# Fitting a nanobody to an MqsR family toxin

How does a binder grip a surface where oily side chains lie among charged ones? The site on this MqsR family toxin, from a type II toxin-antitoxin system of Lactobacillaceae, is largely helical and mixes isoleucines and a methionine with lysines and a glutamate. All structures and binding changes described here are a computational model's predictions, not observations.

Target: MSCASQSTIKRFLIDFKKSLANGNWEIVQRREEYARLSMTPSAAKIILMELTPDDYVSGPENDRDRVGEFLWKFHKDGVLENDLYIKLKLIEDHAKVISFHETIYD

Starting nanobody: DVQLQASGGGSVQAGGSLRLSCVASQNISWHYVLGWYRQVPGSQRERVALIYNYNPEYAGSVEGRFTISRDNAKNSIYLQMNNLKPEDSAVYYCRASYVDPYWGQGTQVTVSS

The predicted pose of the binder on its target:
């Protein structure tokens, strides 16, 4: 499991957030999962802009399906009583949200 | 380090209004997410309202009643709270965050029936 230094996590967040702020971003996850949150892309953008290193879980990790691309994982608590599971990529200056959904426990 | 000073709390009867203010010790970049959180003793802080640039988002429980705004010239953010309910009683905290979060000390809001 990859465990980045705090300075590396901060650099990623700065770069990811620049792309987010410039509008160079997209949400890639399946619509069914996204719809469960009842969250607009505008609201999702604000939550993503609020990420800090304390939300970091792991990354960069190789994406098995996309050689040369790396996954960054975060958890954010306090949204509607549940944690948010967040999985991101930054490809050059294009930000991708691969996962953005509540953690659902059986 | 950014220091945040919250004010404007107090006691009010249900249906009343209050306006909270939060002044930053230095310029707050447009990159920051600014917001108000609240906490009742024994519970986690909950998000009340966030603003990024000029786009706000609200908790469902306050939508339509609360308005967050910012004044960059005064390094300030505000929370206008209308039609207050007893369940809005809490300590309210302002927050400014880009990569490192900064918190105000909080201001008490008490809404009586």
């Amino acid at each position: 499991m990859s465990c980045a230094s705090q300075s590396t996590i901060k650099r990623f967040l700065i770069d990811f957030k620049k792309s987010l702020a410039n509008g160079n971003w997209e949400i890639v996850q399946r619509r069914e999962e996204y719809a469960r949150l009842s969250m607009t892309p505008s609201a999702a953008k604000i939550i993503l802009m609020e990420l800090t290193p304390d939300d970091y879980v792991s990354g960069p990790e190789n994406d098995r399906d996309r050689v040369g691309e790396f996954l960054w994982k975060f958890h954010k608590d306090g949204v509607l009583e549940n944690d948010l599971y967040i999985k991101l990529k930054l490809i050059e200056d294009h930000a991708k949200v691969i996962s953005f959904h509540e953690t659902i426990y059986d | 380090d950014v220091q945040l000073q919250a004010s404007g709390g107090g006691s009010v009867q249900a249906g009343g209004s209050l306006r909270l203010s939060c002044v930053a010790s230095q310029n707050i970049s447009w990159h920051y997410v600014l917001g108000w959180y609240r906490q009742v003793p024994g519970s986690q802080r909950e998000r009340v309202a966030l603003i990024y640039n000029y786009n706000p988002e609200y908790a469902g429980s306050v939508e339509g009643r609360f308005t967050i705004s910012r004044d960059n010239a005064k390094n300030s953010i505000y929370l206008q709270m209308n039609n207050l309910k007893p369940e809005d009683s809490a300590v309210y905290y302002c927050r400014a965050s880009y990569v490192d979060p900064y918190w105000g000390q909080g201001t008490q809001v008490t809404v009586s029936s």

Numbering runs sequentially along each chain, without an antibody scheme. Target residues are marked as such, and all others are the nanobody's. Each step makes replacements in the incumbent, the best design so far, and is judged against it.

## The CDR3 loop

D100 forms a salt bridge with target K10. What does D100N do?

Result: The predicted effect is strongly negative, and the model cannot place the binder reliably. Asparagine keeps the shape but drops the charge, so the ion pair probably matters.

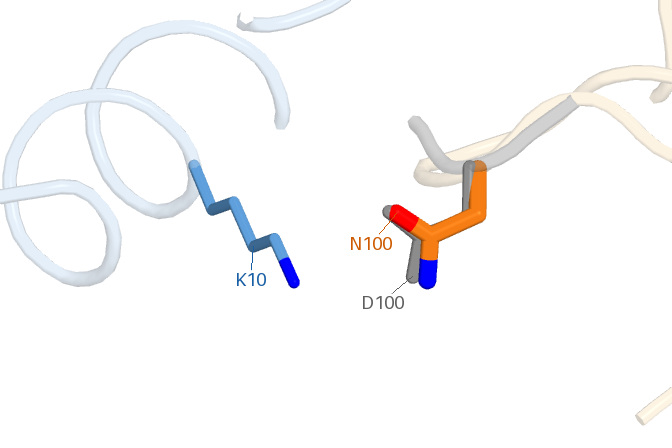
D100N beside target K10, overlaid on the earlier pose, with the old side chain gray, the new one orange and target residues blue. The close-ups each come from a single predicted structure, whose polar contacts are dashed; some don't hold up in repeat predictions, and the text doesn't count them.

V99 rests against target K10, I14 and P53. How does V99Y fare?

Result: It underperforms badly in silico, with no dependable binding mode. The ring may be too large for this nonpolar spot.

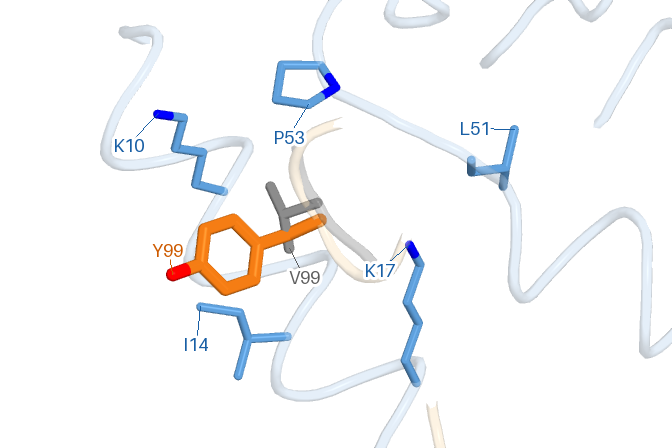
V99Y with target K10, I14, K17 and P53.

Y98 lies against target I14, K17 and M49 and hydrogen-bonds to the I14 backbone, while its own backbone bonds to target K17. What follows from Y98D?

Result: The modelled interface deteriorates. Only the main-chain bond to target K17 survives, suggesting that a nearby lysine cannot compensate aspartate for the lost ring.

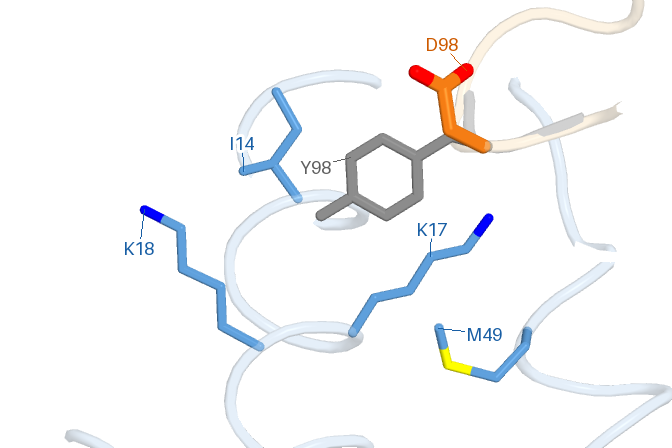
Y98D with target I14, K17, K18 and M49.

V99 touches a lysine, target K10, as well as target I14 and P53. What about V99E?

Result: The predicted effect is heavily negative and the pose uncertain. A carboxylate is probably costly to bury against isoleucine and proline.

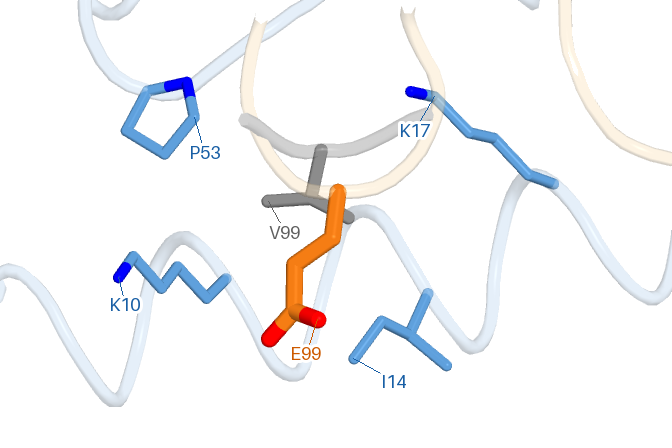
V99E with target K10, I14, K17 and P53.

## CDR2 and its neighbors

In CDR2, Y52 contacts target K45, I46 and M49, P56 grazes target I46, and E57 meets target A43 and I46. What happens with Y52P, P56A and E57V together?

Result: The variant falls far behind in silico, without a trustworthy pose. Proline may distort the strand while removing a broad contact, but the replacements cannot be separated.

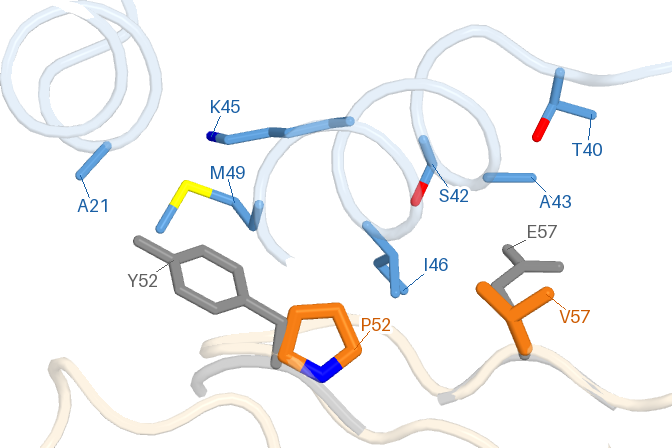
Y52P and E57V, overlaid on the earlier pose, near target A43, K45, I46 and M49.

V33 in CDR1 sits against target M49 and E50, and N55 brushes target I46. How do V33L and N55D perform?

Result: The modelled interface improves, making this the incumbent. L33 keeps the same partners, perhaps filling the space better, and D55 skims target S42 and I46. Elsewhere, R47 settles against target E50, Y98 bonds to the target K18 backbone and V99 reaches target L13, while R95 loses its salt bridge to target E50.

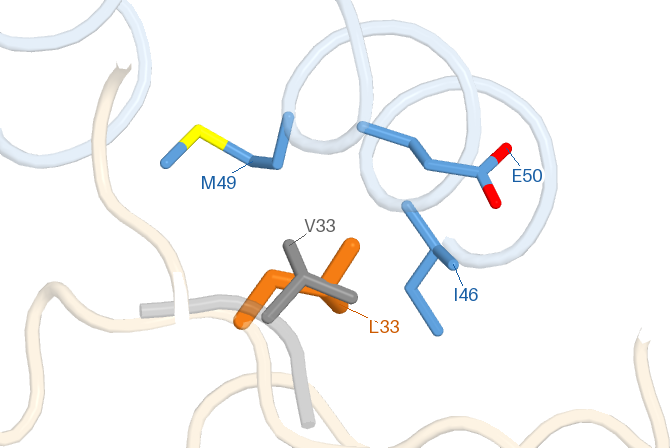
V33L with target I46, M49 and E50.

Y52 borders target K45, I46 and M49, and Y98 borders target I14, K17 and M49. What comes of Y52M with Y98R?

Result: The predicted effect is severely negative, and no convincing complex emerges. Flexible chains may substitute poorly for the two rings at target M49, and arginine brings positive charge near lysines.

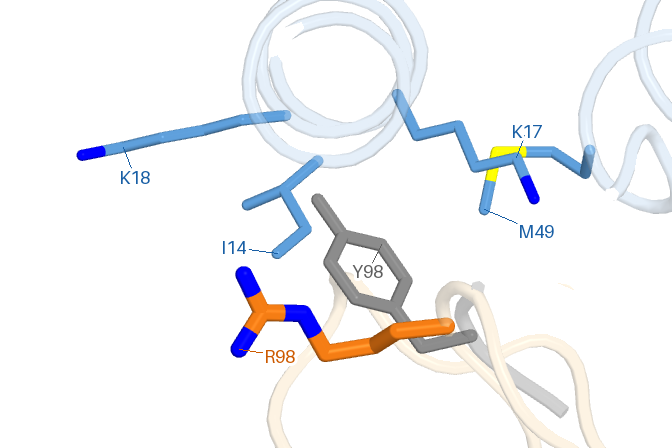
Y98R with target I14, K17, K18 and M49.

E57 lies on target A43 and I46. What does E57I change?

Result: It outperforms the incumbent in silico and takes its place. Isoleucine keeps both contacts and adds target I47. All three partners are nonpolar, which likely suits hydrocarbon better than an acid.

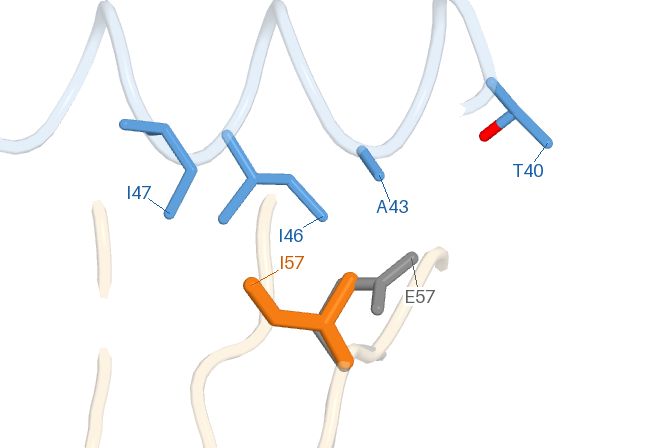
E57I with target A43, I46 and I47.

## Around target I14 and A21

V99 now nestles among target L13, I14 and P53. How does V99D compare?

Result: The modelled interface deteriorates sharply. Aspartate touches only target I14, and Y98 loses target M49 and its main-chain bond to target K17. Charge here seems to unsettle the neighboring residue too.

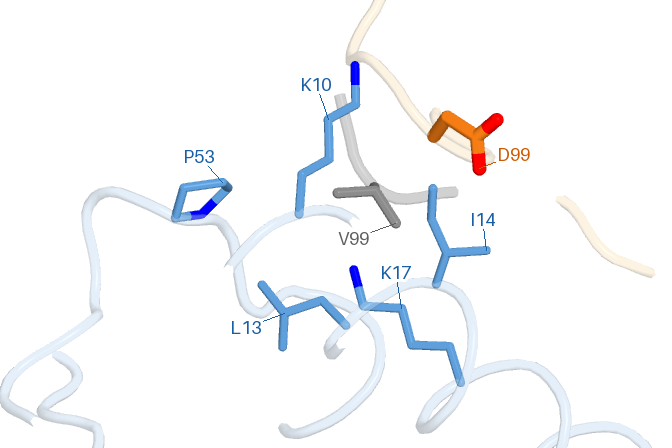
V99D with target L13, I14, K17 and P53.

N53 has no consistent partner on the target. What does N53Q bring?

Result: The predicted effect is neutral, so the incumbent stays. The longer amide just reaches target A21, apparently too lightly to matter.

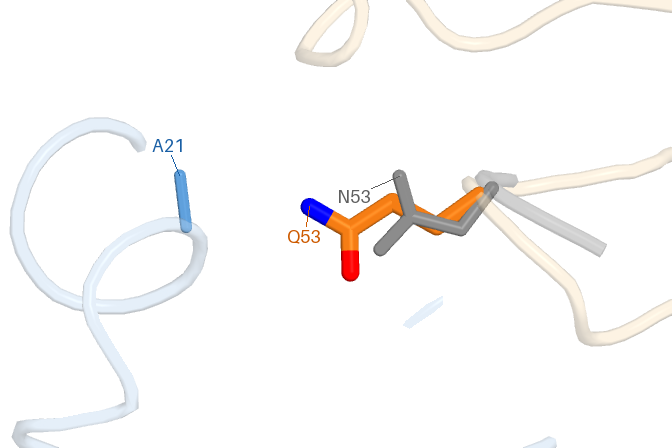
N53Q with target A21.

Y52 currently contacts target K45 and M49, and D100 pairs with target K10. What about Y52F with D100N?

Result: The pair underperforms in silico. F52 adds target A21 and I46, and W30 touches target A21, but N100 only grazes target K10 and P53. Given the earlier D100N step, the missing salt bridge is the likelier cause.

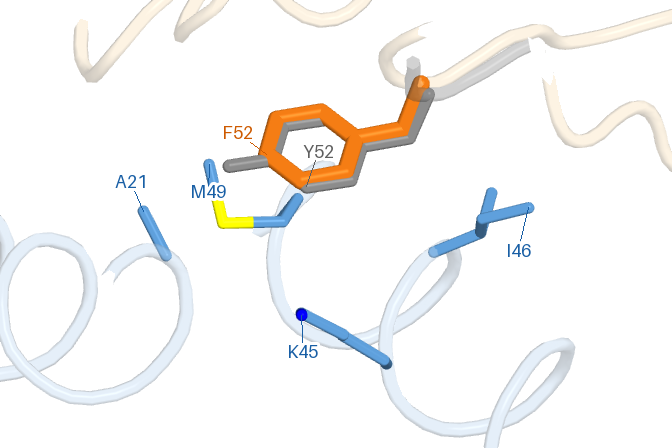
Y52F with target A21, K45, I46 and M49.

Again Y52 lies on target K45 and M49, while N53 is unengaged and P56 skims target I46. How do Y52F, N53Q and P56W fare together?

Result: The predicted effect is positive, and all three enter the incumbent. F52 adds target A21, Q53 hydrogen-bonds to that residue's backbone, and D55 bonds to target S42 and leans on I46. W56 still only brushes target I46. CDR2 may be better seated overall, though no single replacement can be credited.

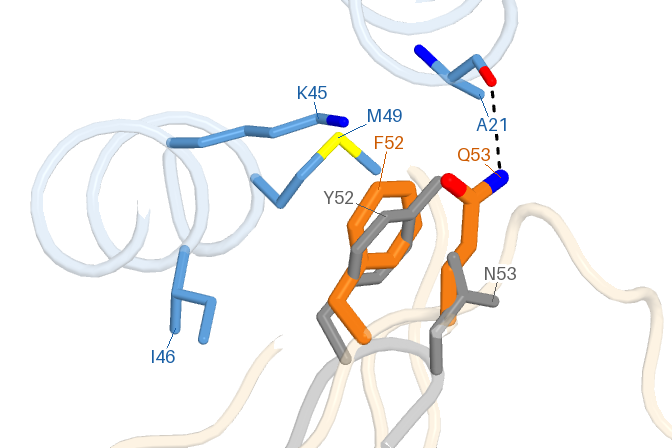
Y52F and N53Q with target A21, K45, I46 and M49.

## Across the helical face

F52 covers target A21, K45 and M49, D55 engages target S42 and I46, and Y98 spans target I14, K17, K18 and M49. What do F52K, D55M and Y98E do?

Result: The variant underperforms by a wide margin in silico, and its placement is unreliable. Trading both rings for charges plausibly removes much of the nonpolar contact.

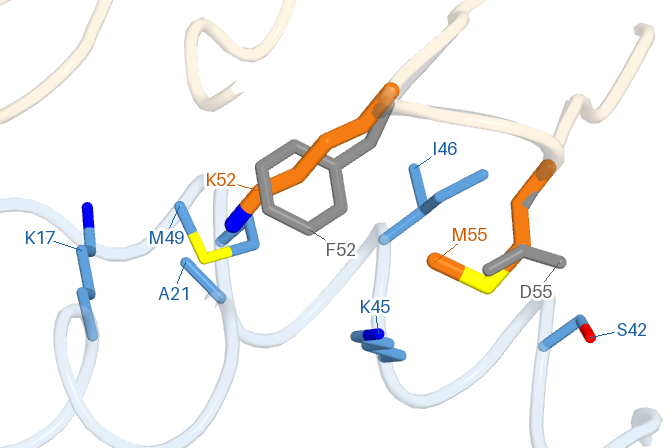
D55M and F52K, overlaid on the earlier pose, near target A21, S42, K45, I46 and M49.

Q53 bonds to the target A21 backbone, D55 to target S42, and Y98 to the target I14 and K18 backbones. What follows from Q53R, D55N and Y98K?

Result: The modelled interface deteriorates greatly. R53 and N55 preserve their hydrogen bonds, but K98 retains only its main-chain bond to target K17, and smaller contacts shift elsewhere. As with Y98D, losing the ring is the leading suspect.

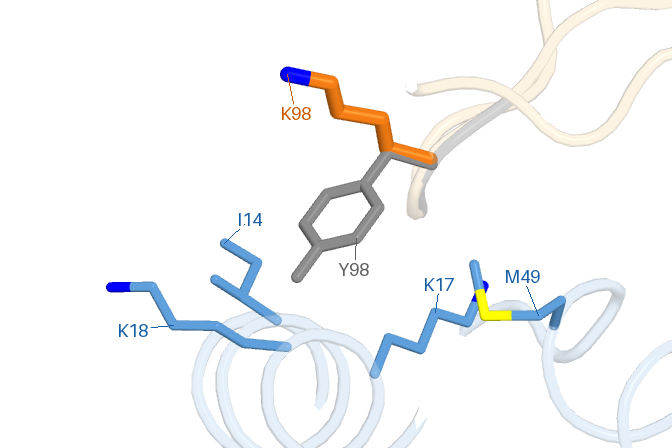
Y98K with target I14, K17, K18 and M49.

F52 rests on target A21, K45 and M49, whereas R95 only skirts target E50 and T52. How do F52T and R95V perform?

Result: The predicted effect is strongly negative. The new threonine touches only target I46, V95 has no lasting partner, and Q53 loses its bond to target A21. Threonine is probably too short to span the patch, although R95V may contribute.

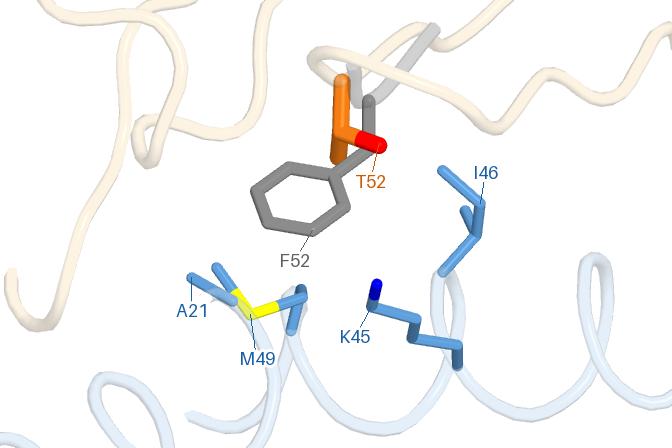
F52T with target A21, K45, I46 and M49.

H31 touches target A21, and D55 meets target S42 and I46, hydrogen-bonding to the serine. What happens with H31N and D55N?

Result: The variant draws level in silico, and the incumbent is kept. Both asparagines hold the same neighbors, but the bond to target S42 disappears, suggesting it contributes little.

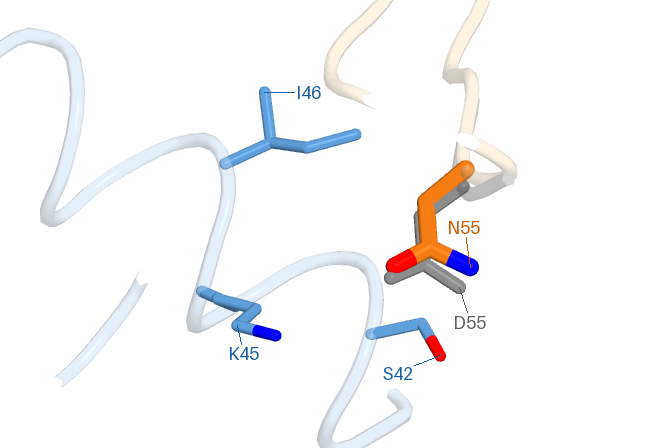
D55N with target S42, K45 and I46.

L33 contacts target M49 and E50, L50 contacts target I46, and I57 contacts target A43 and I46. What about L33R, L50V and I57P?

Result: The predicted effect is steeply negative, with no credible pose. A buried charge, a shorter side chain and a backbone constraint could each disturb this nonpolar cluster.

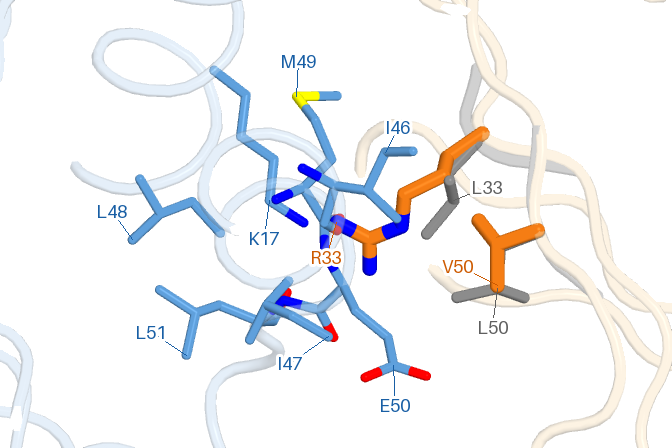
L33R and L50V, overlaid on the earlier pose, near target I46, M49 and E50.

L33 sits against target M49 and E50. What does the reversion L33V do?

Result: The modelled interface deteriorates. Valine keeps target M49 but loses E50, and R95 regaining its salt bridge to that glutamate does not make up the difference. This isolates leucine's benefit, which probably comes from its longer reach.

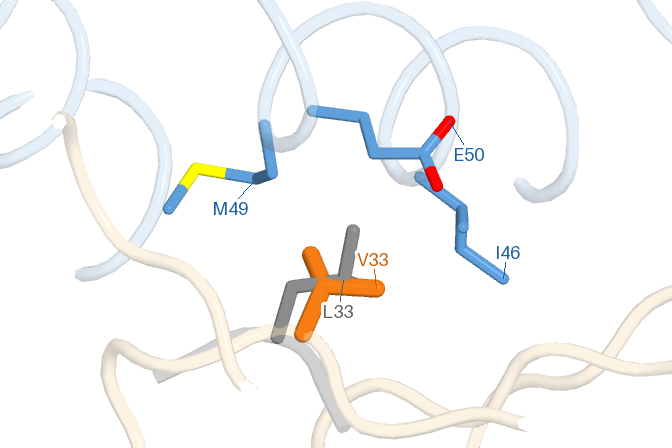
L33V with target I46, M49 and E50.

D55 hydrogen-bonds to target S42 and lies against it and target I46. How does D55N fare alone?

Result: The predicted effect is negligible, and the incumbent stands. Asparagine makes the same contacts, so the charge appears dispensable.

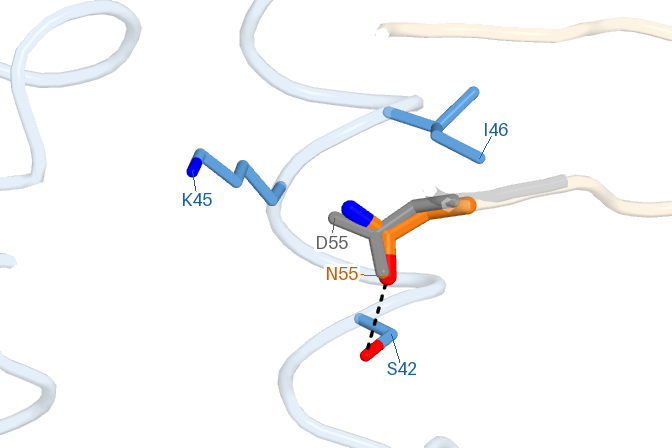
D55N with target S42, K45 and I46.

## The whole interface

The best design carries V33L, Y52F, N53Q, N55D, P56W and E57I. It far outperforms the starting nanobody in silico, and its interface is modelled with confidence.

Final nanobody: DVQLQASGGGSVQAGGSLRLSCVASQNISWHYLLGWYRQVPGSQRERVALIFQYDWIYAGSVEGRFTISRDNAKNSIYLQMNNLKPEDSAVYYCRASYVDPYWGQGTQVTVSS

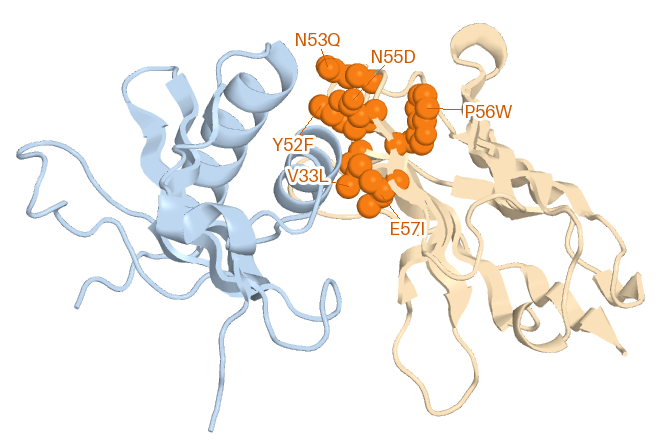
The final complex, with the target pale blue, the binder pale orange and side chains that differ from the start as orange spheres.

What does this target want? The predictions favor nonpolar coverage of its helices: tyrosine at 98 over target I14, K17 and M49, an aromatic ring at 52 by target K45 and M49, and compact valine at 99. They prefer leucine to valine at 33, and isoleucine to glutamate at 57, where L50 helps cover target I46.

Charge is favored at 100, where aspartate pairs with target K10. Framework Y37 and R47 bond to target E50, though neither was varied. Position 55 accepts aspartate or asparagine, while 31 and 53 appear tolerant of the polar swaps tried.

The predictions argue against charge at 98 or 99, a bulky ring at 99 and neutralizing D100. Less certainly, since those replacements came in groups, they also discourage giving up the ring at 52.